# Side-chain swaps in a minibinder against proteasome activator complex subunit 3

A phenylalanine sits midway along a helical face of proteasome activator complex subunit 3, within a long hydrophobic strip bordered by charged side chains. The starting design, an 85-residue minibinder, lays two helices along this strip. All structures and changes in binding described here come from computation, not from measurement.

Target sequence: MPTAVVTSSVDYFLSRGNVQVRTVEGEAASFLDQISRYFVSRARLVTKVAKYPHVEDYRRAILDMDEKQFINIRLVLTEMRNHFATLHDMITKNLEKIKTPRSSNIEHMY

Starting binder: PRKDLRDKLKSVVRKAKKYVKKFMKILDIFDIIALIFASSSSSDDDDDDDDDDDDDVDDLKKEIAQTKRKSDRLLKKAEKLEKLL

Co-folded model of the target and the binder:
Amino acid sequence: MPTAVVTSSVDYFLSRGNVQVRTVEGEAASFLDQISRYFVSRARLVTKVAKYPHVEDYRRAILDMDEKQFINIRLVLTEMRNHFATLHDMITKNLEKIKTPRSSNIEHMY
Amino acid sequence: PRKDLRDKLKSVVRKAKKYVKKFMKILDIFDIIALIFASSSSSDDDDDDDDDDDDDVDDLKKEIAQTKRKSDRLLKKAEKLEKLL
């Protein structure tokens, strides 16, 4: 019956969407924690540079930390854009399904 | 049955909205980190014109801006879907 078929198709998309959202929420929380630690560690090094301005190792450590974080945020940005594309597709497809009076058949959708 | 499916879809959409809003805040942090890196690189002072490092920073800034626009469009679509439910 159309109701049973619609329910099964929507449940499939909702299952994919819910898993994807939980995955990206976990990754976002992990990144925010990492970023908090970066800023705290950086502030400690800035304090050491101010206190010991002739110790090049402290200044070098800031530069190394900033470069590593720059590389890392580029990787994170790429991953988050991929998650956005997945979420955008799921939301768009579900929006079209709600607007379309198709309760009886599954059509090809990408 | 249809009410249950509608409620499940609302839940997924609300969660997606929370994520998009959180990521938009993360993108602001990315802007800060890009600025920090640009400052760190320029302290070695390019007499100007070796701008390969600046190109990398500019590329990241463009990617961040593009991603912010996509995030805003995604949030608007999610809000539209939520209103239909």

The binder's first helix runs from target T7 and V10 to target F39 and D66, placing its own F23, I26 and F30 in the middle of the strip. The second helix returns past target F70, R81 and F84 to I98. Each design applies swaps to the incumbent, the best binder so far.

## Design 1: I32->M/A78->D

With I32->M/A78->D, predicted binding is weaker. Binder I32 rests against target F39, which methionine only grazes. Binder A78 brushes target I91, while aspartate finds no lasting partner. Looser packing or a charge beside the hydrophobic strip could be responsible, and neither swap is kept.

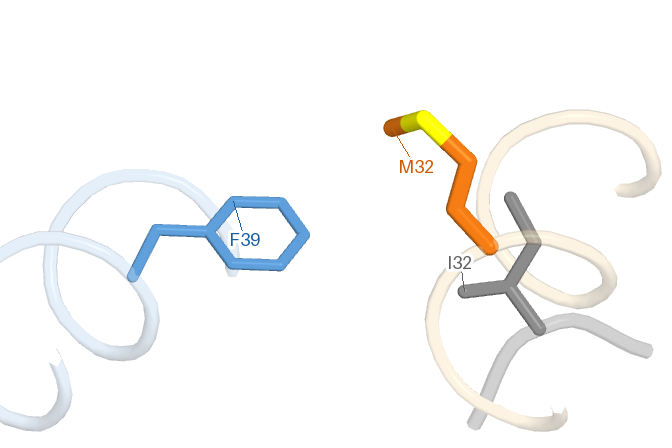
Binder I32->M beside target F39, with the old side chain gray, the new one orange and the target's residues blue. Throughout, dashed lines are the polar contacts of just the one model drawn; the text goes by what most predictions agree on, which may be fewer bonds.

## Design 2: K22->F/I33->F

K22->F/I33->F comes out behind in the prediction. Binder F22 reaches target L32 and I35, where lysine hardly met L32. At binder position 33, however, the ring trades target Q69 and I73 for R42, and contacts with target L14, G17 and E25 drop away farther along. The added bulk may unseat the first helix.

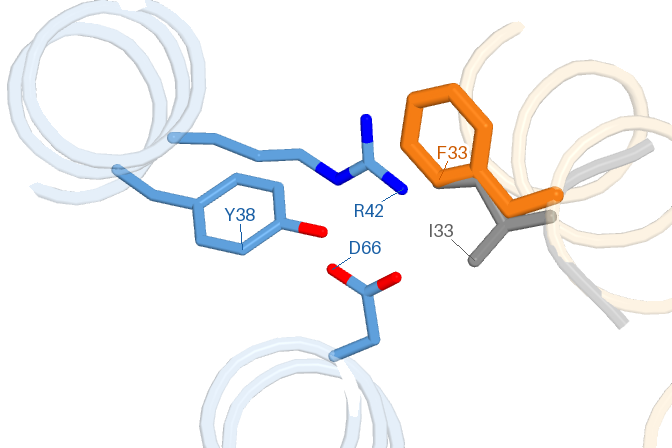
I33->F with target Y38, R42 and D66, the old binder laid onto the new pose.

## Design 3: E63->A/L85->Q

Predicted affinity decreases sharply with E63->A/L85->Q. In the incumbent, binder E63 forms salt bridges with target R74 and R81, and binder L85 covers target I98. The variant cannot be placed reliably, so its contacts are unknown. Losing the charge pairing is a plausible cause, though the polar swap at the terminus may contribute.

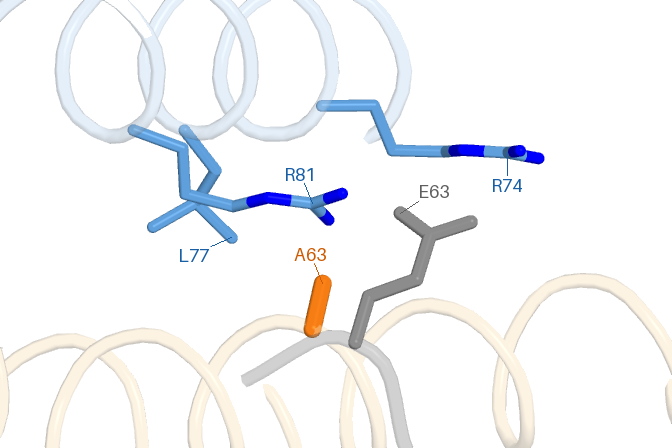
E63->A with target R74, L77 and R81.

## Design 4: K70->Q

K70->Q leaves predicted binding about where it was. The lysine has no stable partner, whereas glutamine lies against target F84, and binder V12 picks up target F13. These extra contacts bring no evident benefit, and the starting design remains the incumbent.

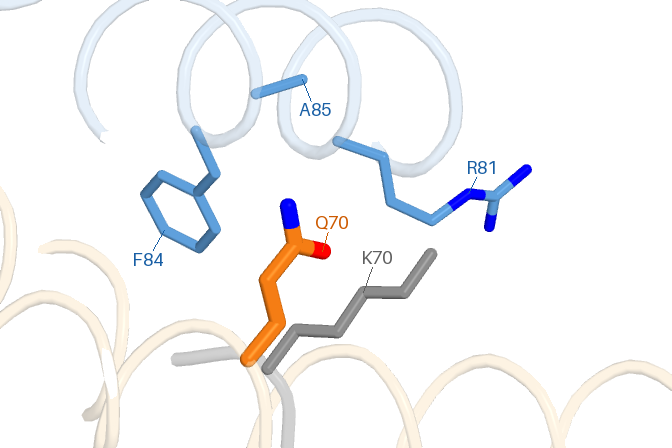
K70->Q with target R81, F84 and A85.

## Design 5: K15->F

The K15->F variant is expected to be a much weaker binder. Binder K15 leans on target V21, but with phenylalanine there the complex has no dependable arrangement. Lysine offers a flexible hydrocarbon stem with a charged tip, which may suit this border near target E25 better than a wholly hydrophobic group.

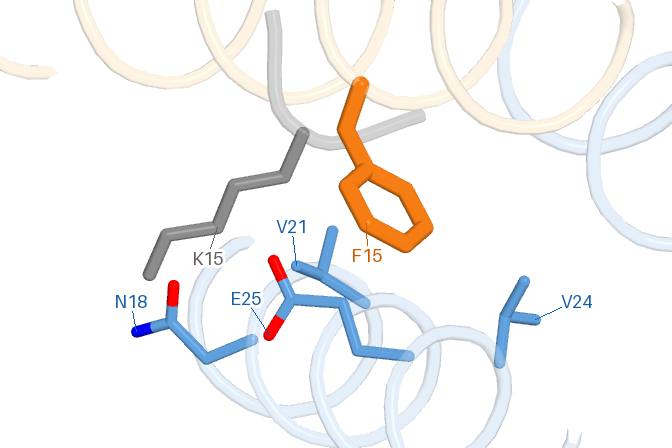
K15->F with target N18, V21, V24 and E25.

## Design 6: F23->M/F30->M

The modelled interface improves with F23->M/F30->M, and this design becomes the incumbent. Binder M23 keeps target M80 and F84, while binder M30 keeps target I73, V76 and L77 but lets go of F31. Elsewhere, contacts with target A28 and I35 appear, while two with target F39 and the salt bridge to target R74 disappear. Flexible methionine may settle more easily than a rigid ring at one or both positions; their shares cannot be separated.

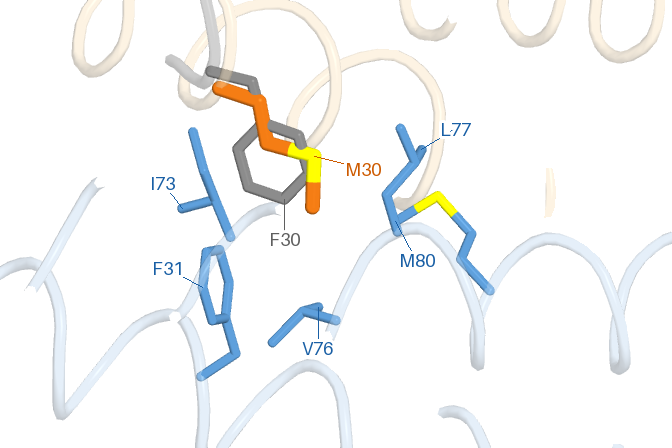
F30->M with target F31, I73, V76, L77 and M80.

## Design 7: E63->K/S71->A

E63->K/S71->A falls far behind the new incumbent in the prediction. The binder sits differently: its residue 63 exchanges the salt bridge to target R81 for contact with target F70, and its residue 71 moves from target F84 to L77. Repulsion between lysine and the target's arginines is a reasonable inference, consistent with design 3, although neither design changes E63 alone.

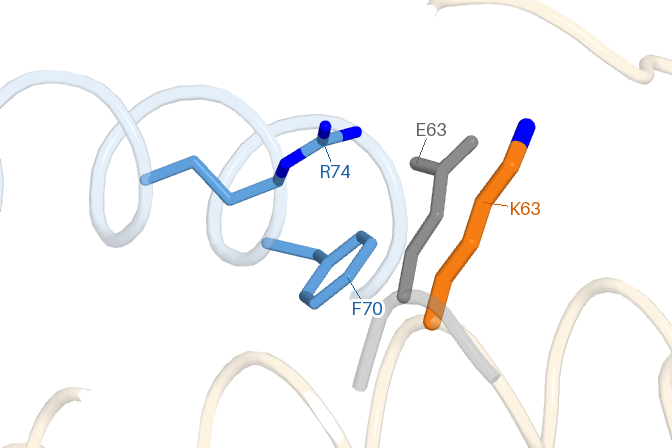
E63->K with target F70 and R74, the old binder laid onto the new pose.

## Design 8: F37->W

Predicted affinity decreases with F37->W. Tryptophan meets the same target residues as phenylalanine, namely D66, E67 and F70. The larger ring gains no new partner, and the contacts do not explain the decline.

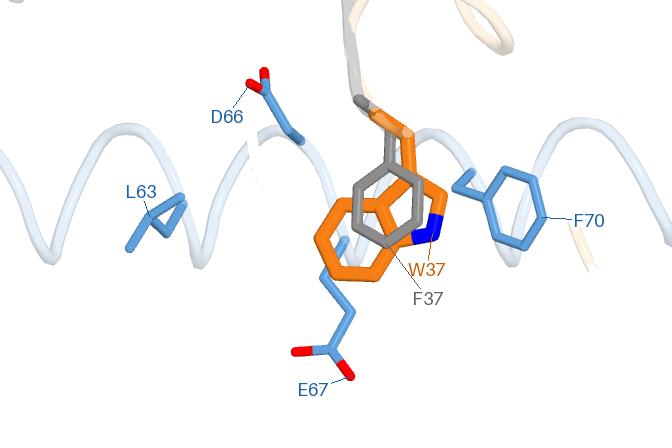
F37->W with target L63, D66, E67 and F70.

## Design 9: I26->T/F37->W

For I26->T/F37->W, predicted binding is far weaker. No trustworthy placement emerges. In the incumbent, binder I26 nestles among target A28, F31, L32 and M80, and binder F37 lies against target D66, E67 and F70. Since tryptophan alone costs less, threonine probably adds to the damage by putting a smaller, polar group in a hydrophobic pocket.

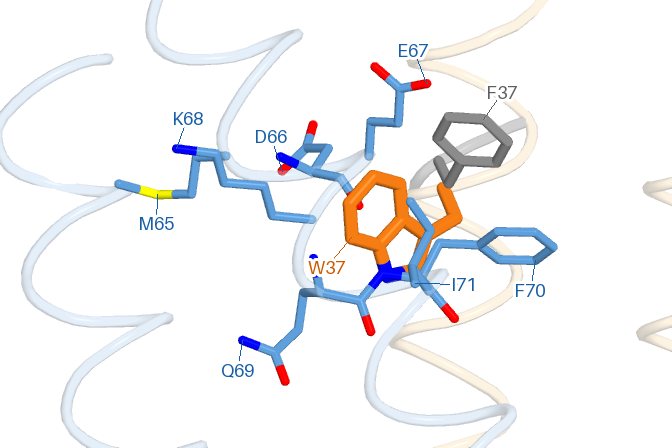
F37->W with target residues M65 through I71, the variant laid onto the earlier design's pose.

## Design 10: I32->Y/L84->M

I32->Y/L84->M comes out roughly level in the prediction. Tyrosine lies against target F39, which binder I32 now only skims, and methionine takes over leucine's contact with target I98. Binder K22 loses target A28. The pair seems tolerated but is not carried forward.

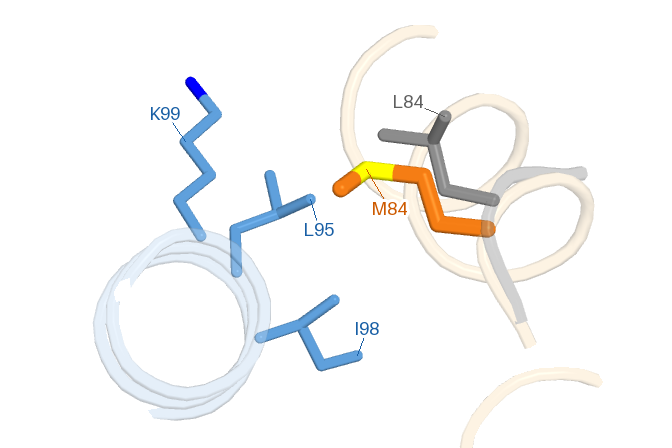
L84->M with target L95, I98 and K99.

## Design 11: K8->Y/K15->L

The modelled interface deteriorates severely with K8->Y/K15->L. Binder positions 8 and 15 still touch target L14 and V21 respectively, and small shifts elsewhere do not account for so large a drop. As in design 5, a hydrophobic residue replaces K15, which hints that charge or polarity matters here, though the tyrosine may share the blame.

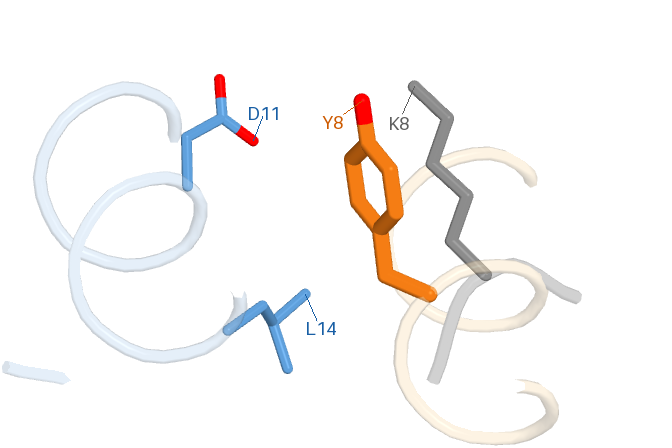
K8->Y with target D11 and L14.

## Design 12: L9->F/K77->R

L9->F/K77->R is expected to give a far weaker binder. Binder residue 9 keeps target N94 but leaves L14 for F13 and I98. Arginine preserves the hydrogen bond to target H88 while giving up L95. Binder L81 and L84 lose target N94 and I98 respectively, so the new ring may be displacing the end of the second helix.

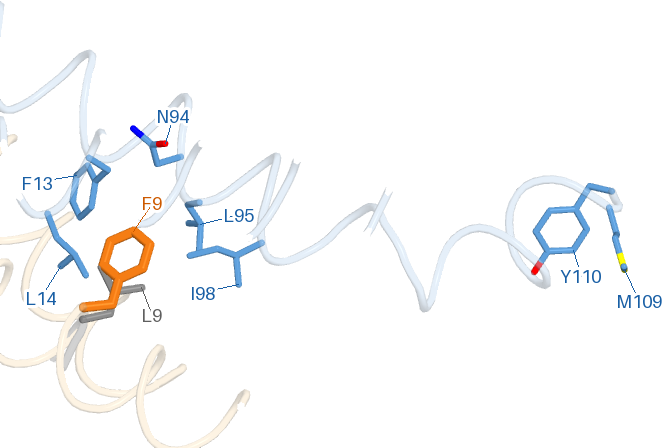
L9->F with target F13, L14, N94, L95 and I98.

## Design 13: L5->H

Predicted affinity increases with L5->H, which joins the two methionines in the incumbent. Binder L5 has no persistent contact at this stage, whereas histidine rests on target V10 and D11 and hydrogen-bonds to D11. Binder V12 also gains target N18, and binder I32 regains target F39. A ring that can both pack and donate a hydrogen bond appears to suit this partly polar end of the site.

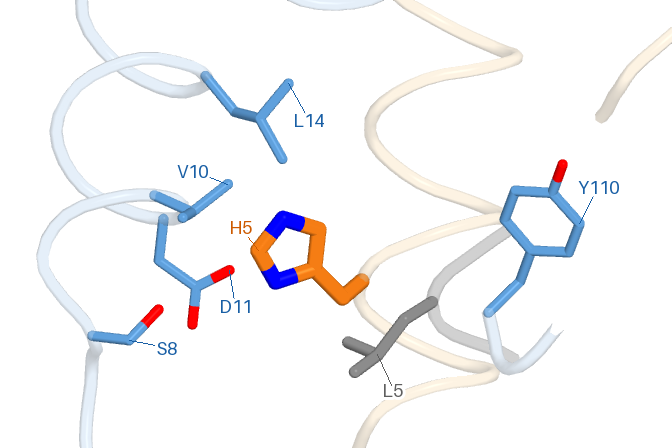
L5->H with target S8, V10, D11, L14 and Y110.

## Design 14: R2->N

R2->N makes little difference to predicted binding. Binder R2 touches target M109, and asparagine holds nothing steadily. Contacts with target N18 and L32 also lapse, suggesting that these peripheral touches count for little. The incumbent keeps its arginine.

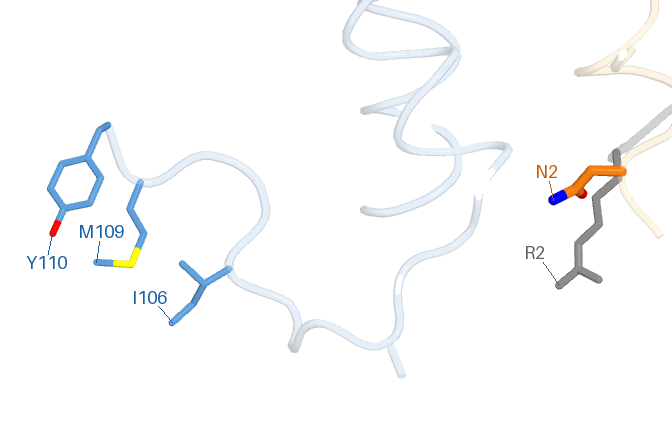
R2->N with target I106, M109 and Y110.

## Design 15: S40->R/V57->P

With S40->R/V57->P, the modelled interface deteriorates. Arginine lies along target L63 and D66 but lacks serine's hydrogen bond to D66. Proline loses valine's contact with target F70, and binder I36 parts from target R42 and D66. The missing hydrogen bond or proline's tendency to disturb helices could each explain the result.

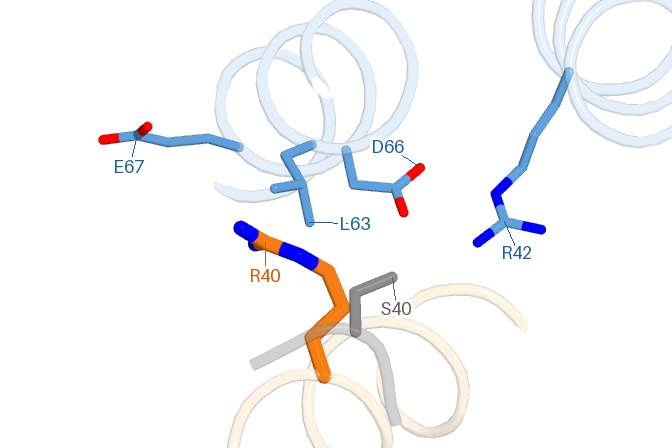
S40->R with target R42, L63, D66 and E67.

## Design 16: Y19->V/M30->Y

Y19->V/M30->Y comes out ahead in the prediction, and both swaps enter the incumbent. At binder position 19, valine keeps target V24 and exchanges F84 and L87 for V21 and E25. At binder position 30, tyrosine keeps target I73 and V76 and exchanges F31 and L77 for I35. Between them, binder M23 gains target V24 and F31. Redistributing bulk may seat the helix more snugly, but neither swap can be credited alone.

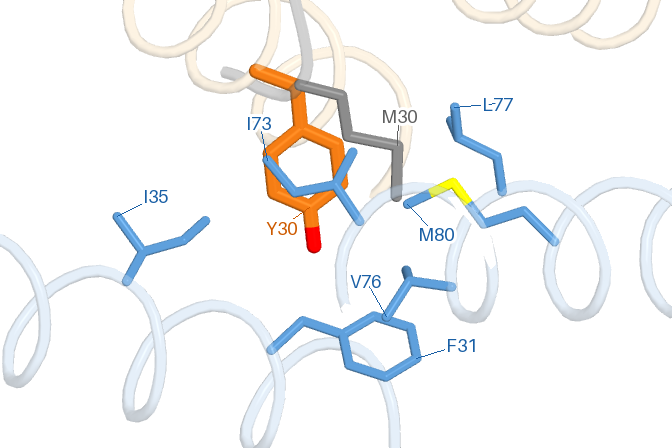
M30->Y with target F31, I35, I73, V76, L77 and M80.

## Design 17: A16->I

Predicted affinity is essentially unchanged by A16->I. Alanine scarcely reaches target V21, while isoleucine extends to target L87 and I91. Binder L9 loses target N94, and target V21 passes from binder V19 to K15. Gains and losses may cancel, and alanine stays.

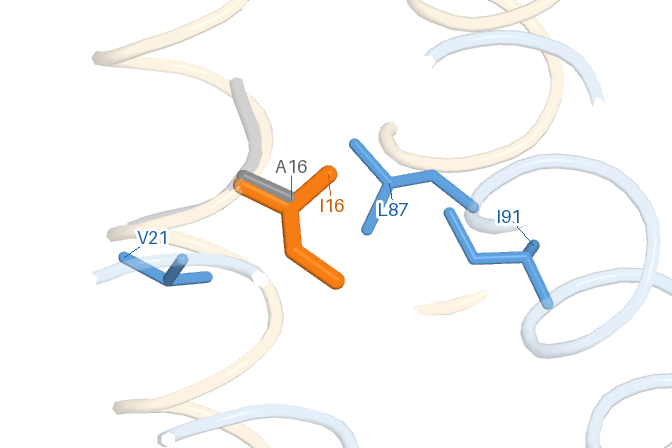
A16->I with target V21, L87 and I91.

## Design 18: V12->L/K70->Q

The V12->L/K70->Q variant is expected to bind about as well as the incumbent. Leucine adds target N18, V21 and M90 to valine's contact with G17. Glutamine retains lysine's contact with target R81, hydrogen-bonds to its backbone and reaches target F84. As in design 4, added contacts bring no clear advantage, and neither swap is adopted.

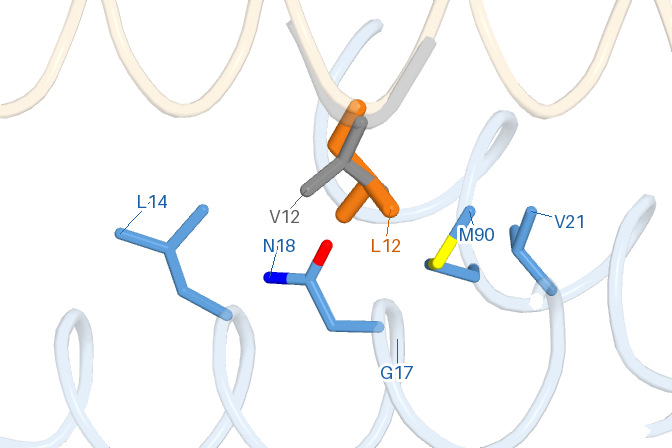
V12->L with target L14, G17, N18, V21 and M90.

## The resulting binder: L5->H/Y19->V/F23->M/F30->Y

Design 16 is the best overall, combining its swaps with those retained from designs 6 and 13. Its predicted binding is far stronger than that of the starting design, and its interface is modelled with confidence.

Final binder: PRKDHRDKLKSVVRKAKKVVKKMMKILDIYDIIALIFASSSSSDDDDDDDDDDDDDVDDLKKEIAQTKRKSDRLLKKAEKLEKLL

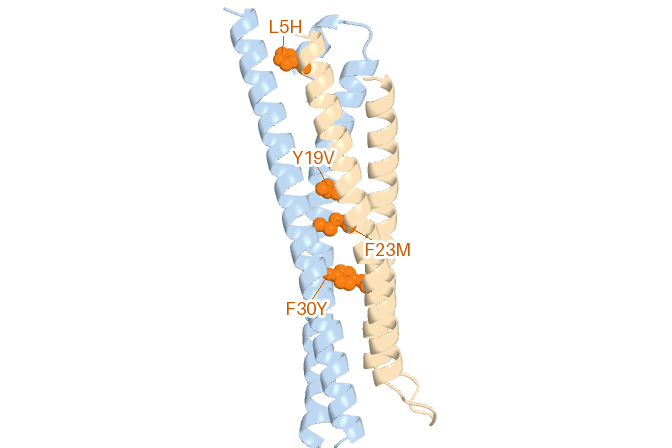
The whole final complex, with the target pale blue, the binder pale orange and side chains that differ from the start as orange spheres.

## What this target wants from a binder

The predictions favor a largely hydrophobic center on the binder's first helix. Flexible M23 spans target V24, F31, M80 and F84, branched I26 fills the pocket by target A28 and L32, and Y30 meets target I35, I73 and V76. Binder position 30 accommodates several large side chains, and the support for tyrosine comes only together with a small valine at binder position 19. On the second helix, binder L74 and L81 cover the strip from target F84 to I98, though neither is varied.

Around this center, the favored designs match the target's polar groups. Binder E63 pairs with target R74 and R81, and binder S40 hydrogen-bonds to target D66. Histidine is preferred to leucine at binder position 5, although in the final model it touches target T7 and V10 without the hydrogen bond to D11.

The predictions argue against a hydrophobic replacement for binder K15 and against tryptophan at binder position 37. On the less direct evidence of paired swaps, they also discourage removing the binder's acid at 63, making 26 polar, putting phenylalanine at 9 or 33, and placing proline at 57. Extra contacts from binder positions 12, 16 and 70 leave predicted affinity about level, so the fit of the center and the polarity of its border appear to matter more than added contact alone.